# Side-chain swaps in a minibinder against a bacterial helix-turn-helix protein

The target is a bacterial DNA-binding helix-turn-helix protein, or possibly one domain of it.

Target sequence: MWLRSKKEFMKKFGKRVKMFRLLTNLTQEQLAEKCDCSAQTISGIETGYSFPSSNILFKLAEILEVSPAEFFKFENVSGKEINSMVQQLSEEFVNLSEEQQKIMIKIMKVL

Starting minibinder: SIAADDGASPGERLRRRHIASRFIARAVERIGPDNEERLIDDVVRIISAIFGLDRRRAAEAKRKLERVLL

Folding the sequences together gives this model.
């Protein structure tokens, strides 16, 4: 039971690292260079074969511009997290011009 | 919708939609209004990363976005 839970944790963690790397439009090689590690290290993390050291974890968070907490968010969403989501989205949305807001709404409607 | 991952929990779907919304908003802010094709490509990359779209679903998403933005 523990081994299966740990293996599942490692894979879910790696999938979120990969998601944020792709969102940042970086290759594994580019991310590795910015983290001062090998591309094999990044690949191993993303596939769940290894877990980053604390130094690499904080570098990943810095380079990918997310809180380290984001890598661990594979559980259910709390009420506090929902409130934070609404606030963050509202702040980003109101910073858009009226034309940009219309474009964003069109995009979100087809999702 | 593109977010139709039947295996995801309600919380996971909400989190994915929130991340998509944030990154799409940043793409809209960064990319000028006269560059709709570049915006579409960026949005397709974003949603493909978040929702795990294969090549066929990504192409479908691109066509839908072209219809509403071009």
């Amino acid at each position: 039971m523990w081994l299966r839970s740990k293996k599942e944790f490692m894979k879910k963690f790696g999938k979120r690292v990969k998601m944020f790397r792709l969102l940042t439009n970086l290759t594994q090689e580019q991310l590795a260079e910015k983290c001062d590690c090998s591309a094999q290290t990044i690949s191993g993390i993303e596939t769940g074969y290894s877990f980053p050291s604390s130094n690499i974890l904080f570098k990943l968070a810095e380079i990918l511009e997310v809180s380290p907490a984001e890598f661990f968010k594979f559980e259910n969403v709390s009420g506090k997290e929902i409130n934070s989501m609404v606030q963050q989205l509202s702040e980003e949305f109101v910073n858009l011009s009226e034309e940009q807001q219309k474009i964003m709404i069109k995009i979100m409607k087809v999702l | 919708s593109i977010a139709a991952d039947d295996g995801a929990s309600p919380g996971e779907r909400l989190r994915r939609r929130h991340i998509a919304s944030r990154f799409i908003a940043r793409a809209v802010e960064r990319i000028g209004p006269d560059n709709e094709e570049r915006l579409i490509d960026d949005v397709v990359r974003i949603i493909s990363a978040i929702f795990g779209l294969d090549r066929r679903r990504a192409a479908e998403a691109k066509r839908k976005l072209e219809r509403v933005l071009l």

All structures and outcomes described here are computed predictions, and none has been tested by experiment.

## 1. S9A and R15G

The first candidate carries two swaps. Binder Ser9, in a loop, only grazes target Asn76. Binder Arg15, in helix 1, lies against the target's Lys73, Val77 and Met85, hydrogen-bonds to its Glu75 backbone and forms a salt bridge with its Glu81.

Predicted binding deteriorates versus the starting design, which remains the running best. The candidate cannot be placed reliably on the target. Losing the arginine is the likelier cause, since glycine has no side chain and tends to destabilize helices, but neither swap is tested alone.

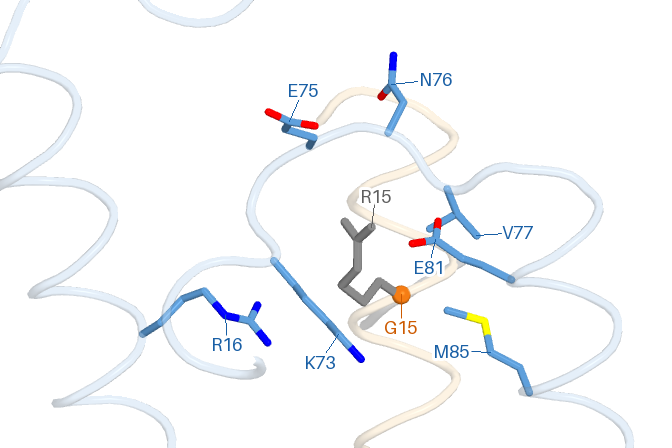
R15G, with the old side chain in gray, the new residue in orange and target residues, including Lys73, Glu75 and Glu81, in blue. In every panel, a dashed line is a polar contact in that particular model; the discussion ignores those that don't recur across predictions.

## 2. I2L

Binder Ile2, in the opening loop, rests on target Leu111 and here becomes leucine.

I2L is likely a wash and is not kept. Leucine meets the same target residue, as might be expected of an equally large hydrophobic side chain.

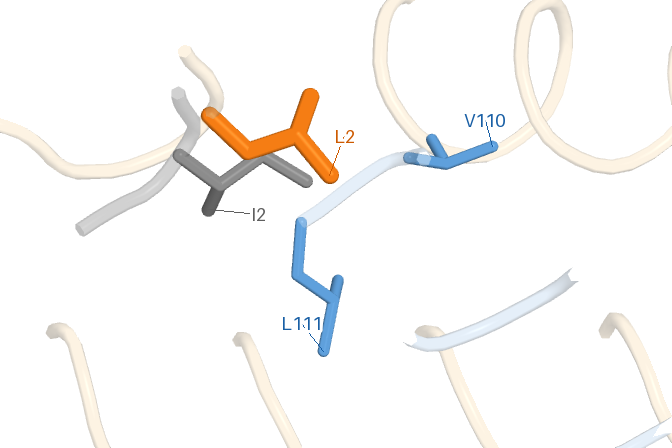
I2L beside target Val110 and Leu111.

## 3. H18Y and E29R

Both swaps fall in binder helix 1. His18 touches target Met85 and hydrogen-bonds to target Gln88, while Glu29 leans on target Leu96.

The predicted verdict is an improved binder, and this candidate becomes the running best. Tyr18 keeps the histidine's contacts and also packs against target Gln88. Arg29 stays on target Leu96 and adds a hydrogen bond from its own backbone to target Gln100. Elsewhere, binder Pro33 and Val68 reach target Ile103 and Lys106, respectively. The larger ring may cover the target helix better, though either swap could be responsible.

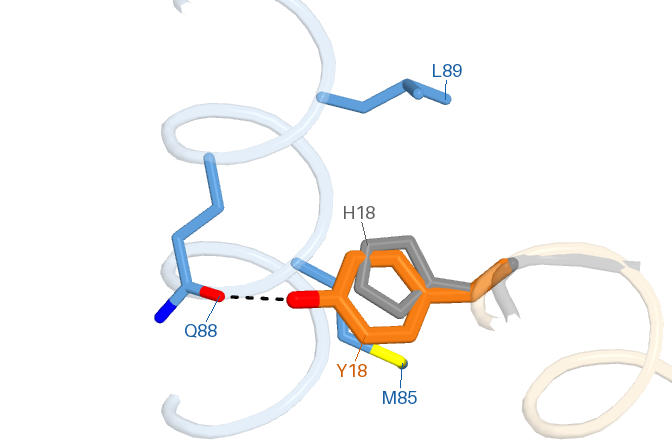
H18Y with target Met85, Gln88 and Leu89.

## 4. F23Y

Binder Phe23, in helix 1, sits against target Leu23. The swap adds a hydroxyl to its ring.

Grafting F23Y onto the running best improves its predicted grip on the target, and the swap is carried forward. Tyrosine touches the same leucine, while binder Val68 slips off target Lys106. These contacts do not explain the gain.

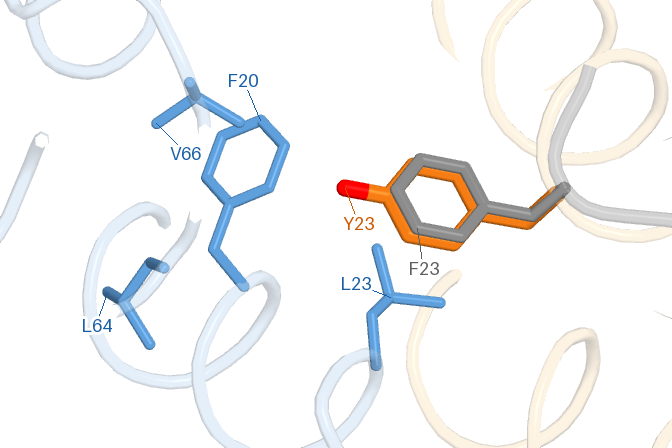
F23Y with target Phe20, Leu23, Leu64 and Val66.

## 5. S21I and R29L

In binder helix 1, Ser21 nestles against target Leu89 and Met108. Arg29 touches target Leu96 and bonds through its backbone to target Gln100.

With S21I and R29L, predicted binding holds steady versus the running best, so neither is kept. Ile21 retains target Leu89 and trades Met108 for Met104. Leu29 retains target Leu96 but loses the hydrogen bond, and some contacts elsewhere disappear. The added hydrophobic surface seems to rearrange the interface without enriching it.

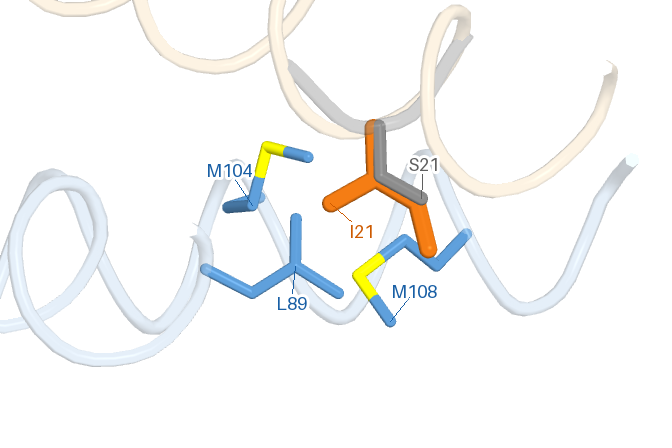
S21I among target Leu89, Met104 and Met108.

## 6. S1D and R45P

Binder Ser1, at the chain's tip, brushes target Val110 and Leu111. Binder Arg45, in helix 2, hydrogen-bonds to the target backbone at Leu22 and Leu23 and lies along target Asn25.

This pair is likely a setback and is dropped. Asp1 is as marginal as the serine, while Pro45 makes no lasting contact. The lost arginine bonds are a plausible cause, and proline may also distort the helix.

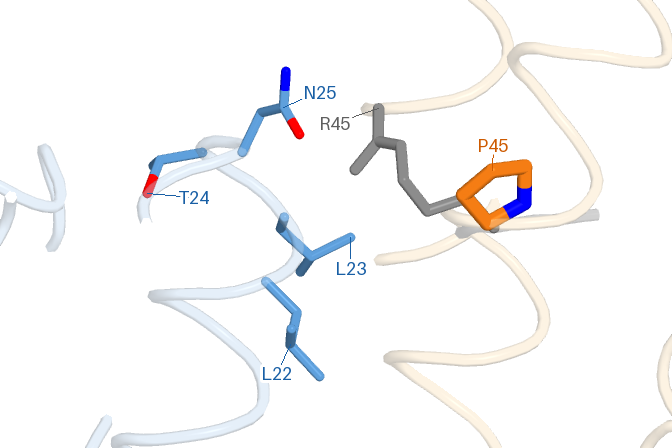
R45P near target Leu22, Leu23, Thr24 and Asn25.

## 7. R17Q and R29K

Two arginines in binder helix 1 change. Arg17 skims target Met108 and Leu111, and Arg29 engages target Leu96 and Gln100.

The computed verdict is an equivalent binder, and the running best stands. Gln17 has no stable partner. Lys29 preserves the arginine's contacts and adds a hydrogen bond to the backbone of target Asn95. An extra bond need not pay off, perhaps because it replaces similar bonds to water.

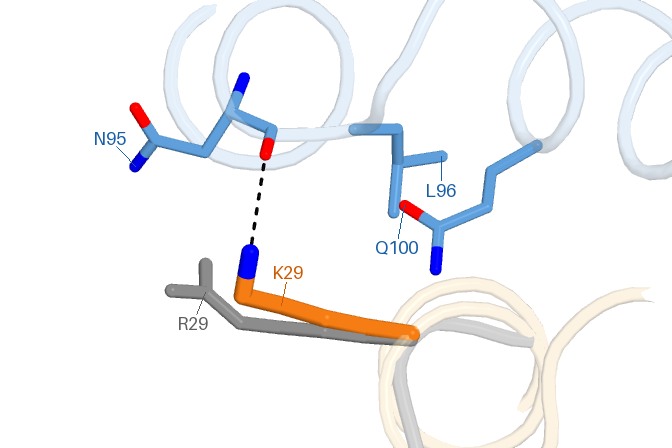
R29K with target Asn95, Leu96 and Gln100.

## 8. V68A

Binder Val68, near the end of helix 3, contacts target Val110.

Trimming it to alanine leaves the modelled grip unchanged, and valine stays. Ala68 only just reaches target Lys106 and Val110, which suggests that the valine's packing contributes little.

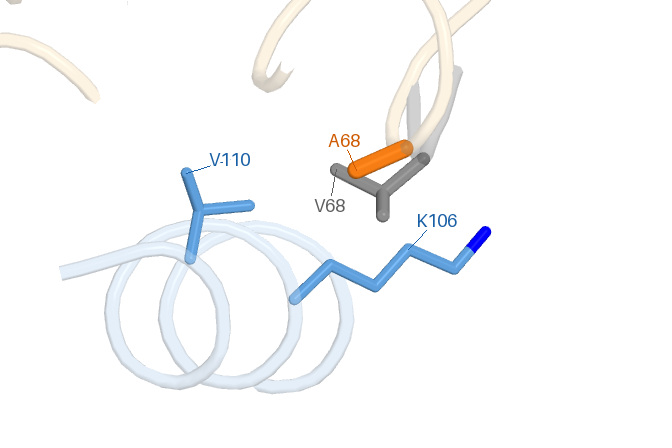
V68A beside target Lys106 and Val110.

## 9. G32E

Binder Gly32, in the loop after helix 1, makes glancing contact with target Gln100 and Ile103.

With glutamate here, computed binding holds steady versus the running best, and the swap is set aside. Glu32 finds no consistent partner, so its charge probably remains in solvent. Binder Pro33 leaves target Ile103, while binder Val68 regains target Lys106.

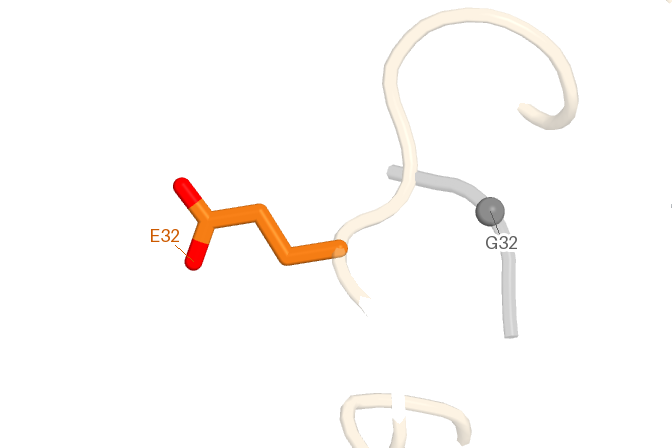
G32E, with the old binder laid onto the new pose and no target residue near enough to draw.

## 10. E12G and A25M

In binder helix 1, Glu12 has no persistent target contact, and Ala25 touches target Met104.

The two swaps are likely a wash and are not retained. Gly12 grazes target Glu75, while Met25 spreads across target Leu89, Glu92, Phe93, Leu96 and Met104. However, binder Arg26 loses its salt bridge to target Glu92, and binder Arg15 comes close to the like-charged target Lys73. These costs, or glycine's flexibility, may cancel the extra packing.

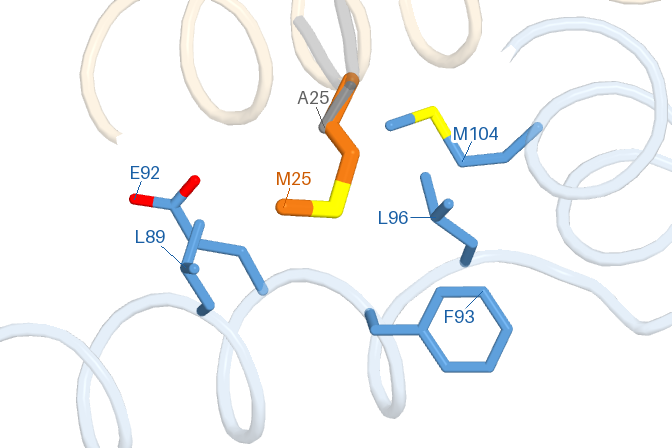
A25M among target Leu89, Glu92, Phe93, Leu96 and Met104.

## 11. L14A and I46V

Two hydrophobic binder residues shrink. Leu14, in helix 1, covers target Ile82 and Met85, and Ile46, in helix 2, meets target Leu23.

The predicted verdict is an impaired binder, so both swaps are discarded. Val46 still reaches the target leucine, but Ala14 loses its hold, and binder Ile24 parts from target Met104. Uncovering the hydrophobic patch opposite position 14 is the likelier cause, although I46V may contribute.

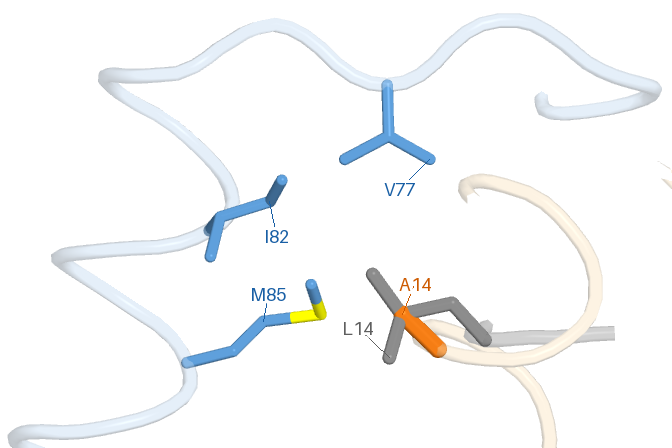
L14A with target Val77, Ile82 and Met85.

## 12. R45V

Binder Arg45, which bonds to the backbone of target Leu22 and Leu23 and touches target Asn25, now changes alone.

Grafting R45V onto the running best loosens its predicted grip, and arginine stays. Valine scarcely reaches target Leu22, and its side chain cannot donate hydrogen bonds. This points to the arginine itself as valuable, and suggests that helix distortion is not needed to explain candidate 6.

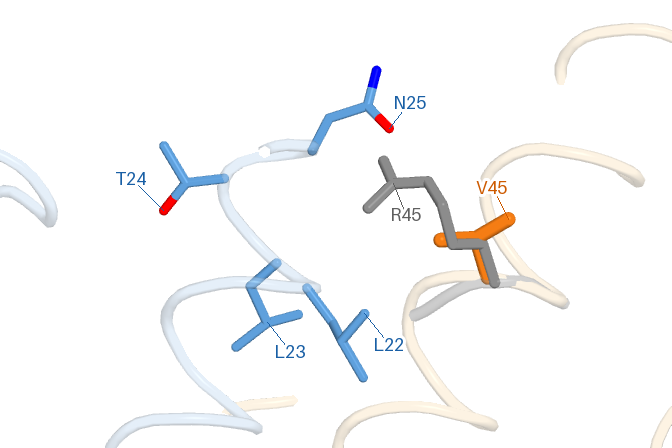
R45V opposite target Leu22, Leu23, Thr24 and Asn25.

## 13. P33W

Binder Pro33, in the loop between helices 1 and 2, rests on target Glu99 and Ile103.

With tryptophan in its place, predicted binding is level with the running best, which keeps its proline. The large ring settles on no target residue, and contacts elsewhere are both gained and lost. This loop contact appears dispensable.

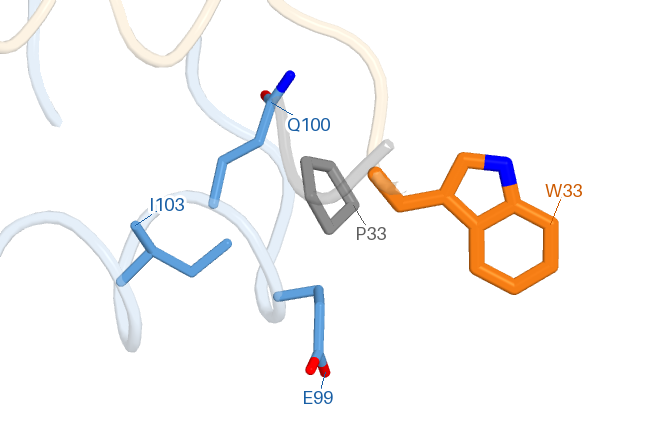
P33W near target Glu99, Gln100 and Ile103.

## 14. I2A and R45A

Alanine replaces binder Ile2, which touches target Leu111, and binder Arg45, which engages target Leu22, Leu23 and Asn25.

The combination is likely a setback and is not carried forward. Neither alanine maintains contact with the target. I2A may play a part, but proline, valine and alanine at position 45 all remove the same hydrogen bonds, which is the simplest shared explanation.

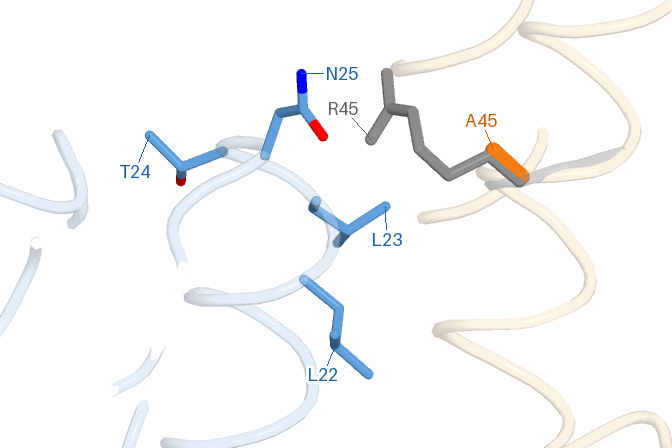
R45A with target Leu22, Leu23, Thr24 and Asn25.

## 15. A3T and A49V

In the running best, binder Ala3, in the opening loop, has no regular target partner. Binder Ala49, in helix 2, touches target Leu22 and Leu23.

The computed verdict is an improved binder, and both swaps join the running best. Thr3 remains unengaged, whereas Val49 keeps both leucines and extends to target Met19. Binder Ile50 gives up that methionine, and binder Arg45 loses its bond to target Leu23. Fuller hydrophobic packing by valine plausibly explains the gain, though no candidate separates it from A3T.

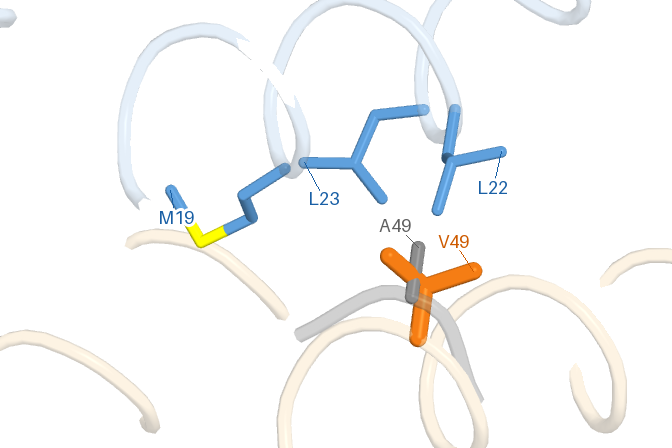
A49V against target Met19, Leu22 and Leu23.

## 16. I2L and K64R

Binder Ile2 now has no lasting target contact, while binder Lys64, in helix 3, lies against target Val110.

Adding I2L and K64R leaves the expected grip unchanged, and neither is adopted. Leu2 brushes target Val110 and Leu111, and Arg64 reproduces the lysine's contact. Both swaps conserve side-chain character, which probably explains the tie.

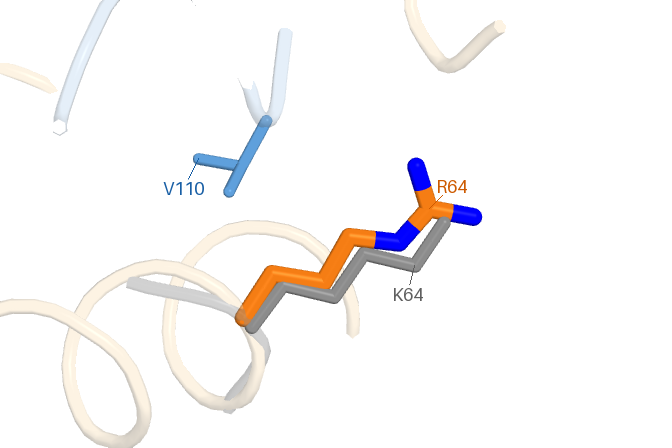
K64R beside target Val110.

## 17. E12D and L39F

Binder Glu12, in helix 1, lightly touches target Phe74, and binder Leu39, in helix 2, sits on target Ile107.

These swaps are likely a wash, leaving the running best as it is. Asp12 makes no stable contact, while Phe39 spans target Ile103 and Ile107, and the binder's opening loop gains backbone bonds to the target's tail. Losses in helix 1, including the salt bridge from binder Arg26 to target Glu92, may offset those additions.

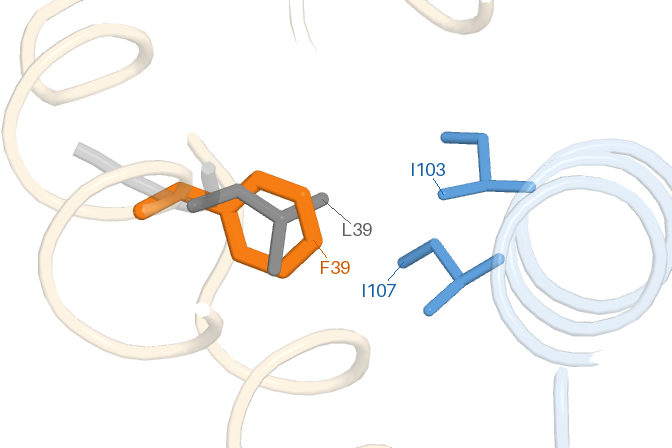
L39F with target Ile103 and Ile107.

## The overall best design

Candidate 15 is the overall best, carrying A3T, H18Y, F23Y, E29R and A49V. It is predicted to be a far better binder than the starting design, and its interface is modelled with confidence.

Final sequence: SITADDGASPGERLRRRYIASRYIARAVRRIGPDNEERLIDDVVRIISVIFGLDRRRAAEAKRKLERVLL

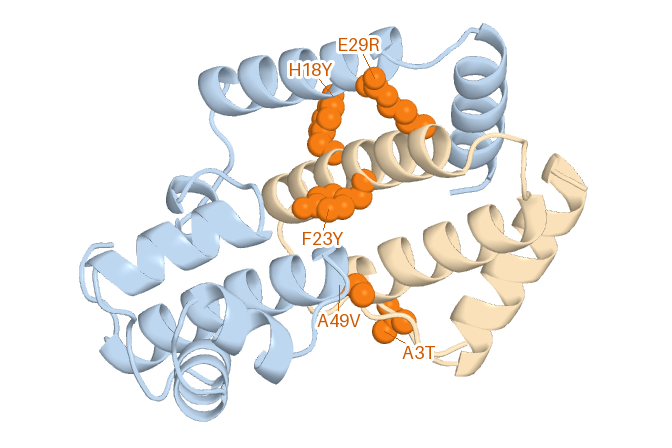
The final complex, with the target in pale blue, the binder in pale orange and side chains that differ from the start as orange spheres.

## What this target wants from a binder

The predictions favor broad hydrophobic packing supported by well-placed arginines. Binder helix 1 sets Leu14 and Tyr18 on the target's Ile82, Met85 and Leu89 patch, then Ile24, Ala25 and Val28 around target Met104. Aliphatic side chains from helices 2 and 3 cover target Ile107, Val110 and Leu111. Around target Leu23, tyrosine is favored over phenylalanine at binder position 23, the only gain traced to a single swap. Binder Tyr18, Arg29 and Val49 are favored as members of paired swaps.

Among polar positions, the predictions most clearly favor arginine at binder position 45, whose long side chain donates hydrogen bonds to the target backbone. Binder Arg15, paired with target Glu81, also appears worth keeping, and binder Arg22 and Arg26 complement target Glu92.

The changes to avoid are short side chains at binder position 45 and, on less direct evidence, at 14 and 15. Candidates with extra bulk at binder positions 21, 25, 32, 33 or 39 bring no predicted benefit, even when the new residue touches more of the target.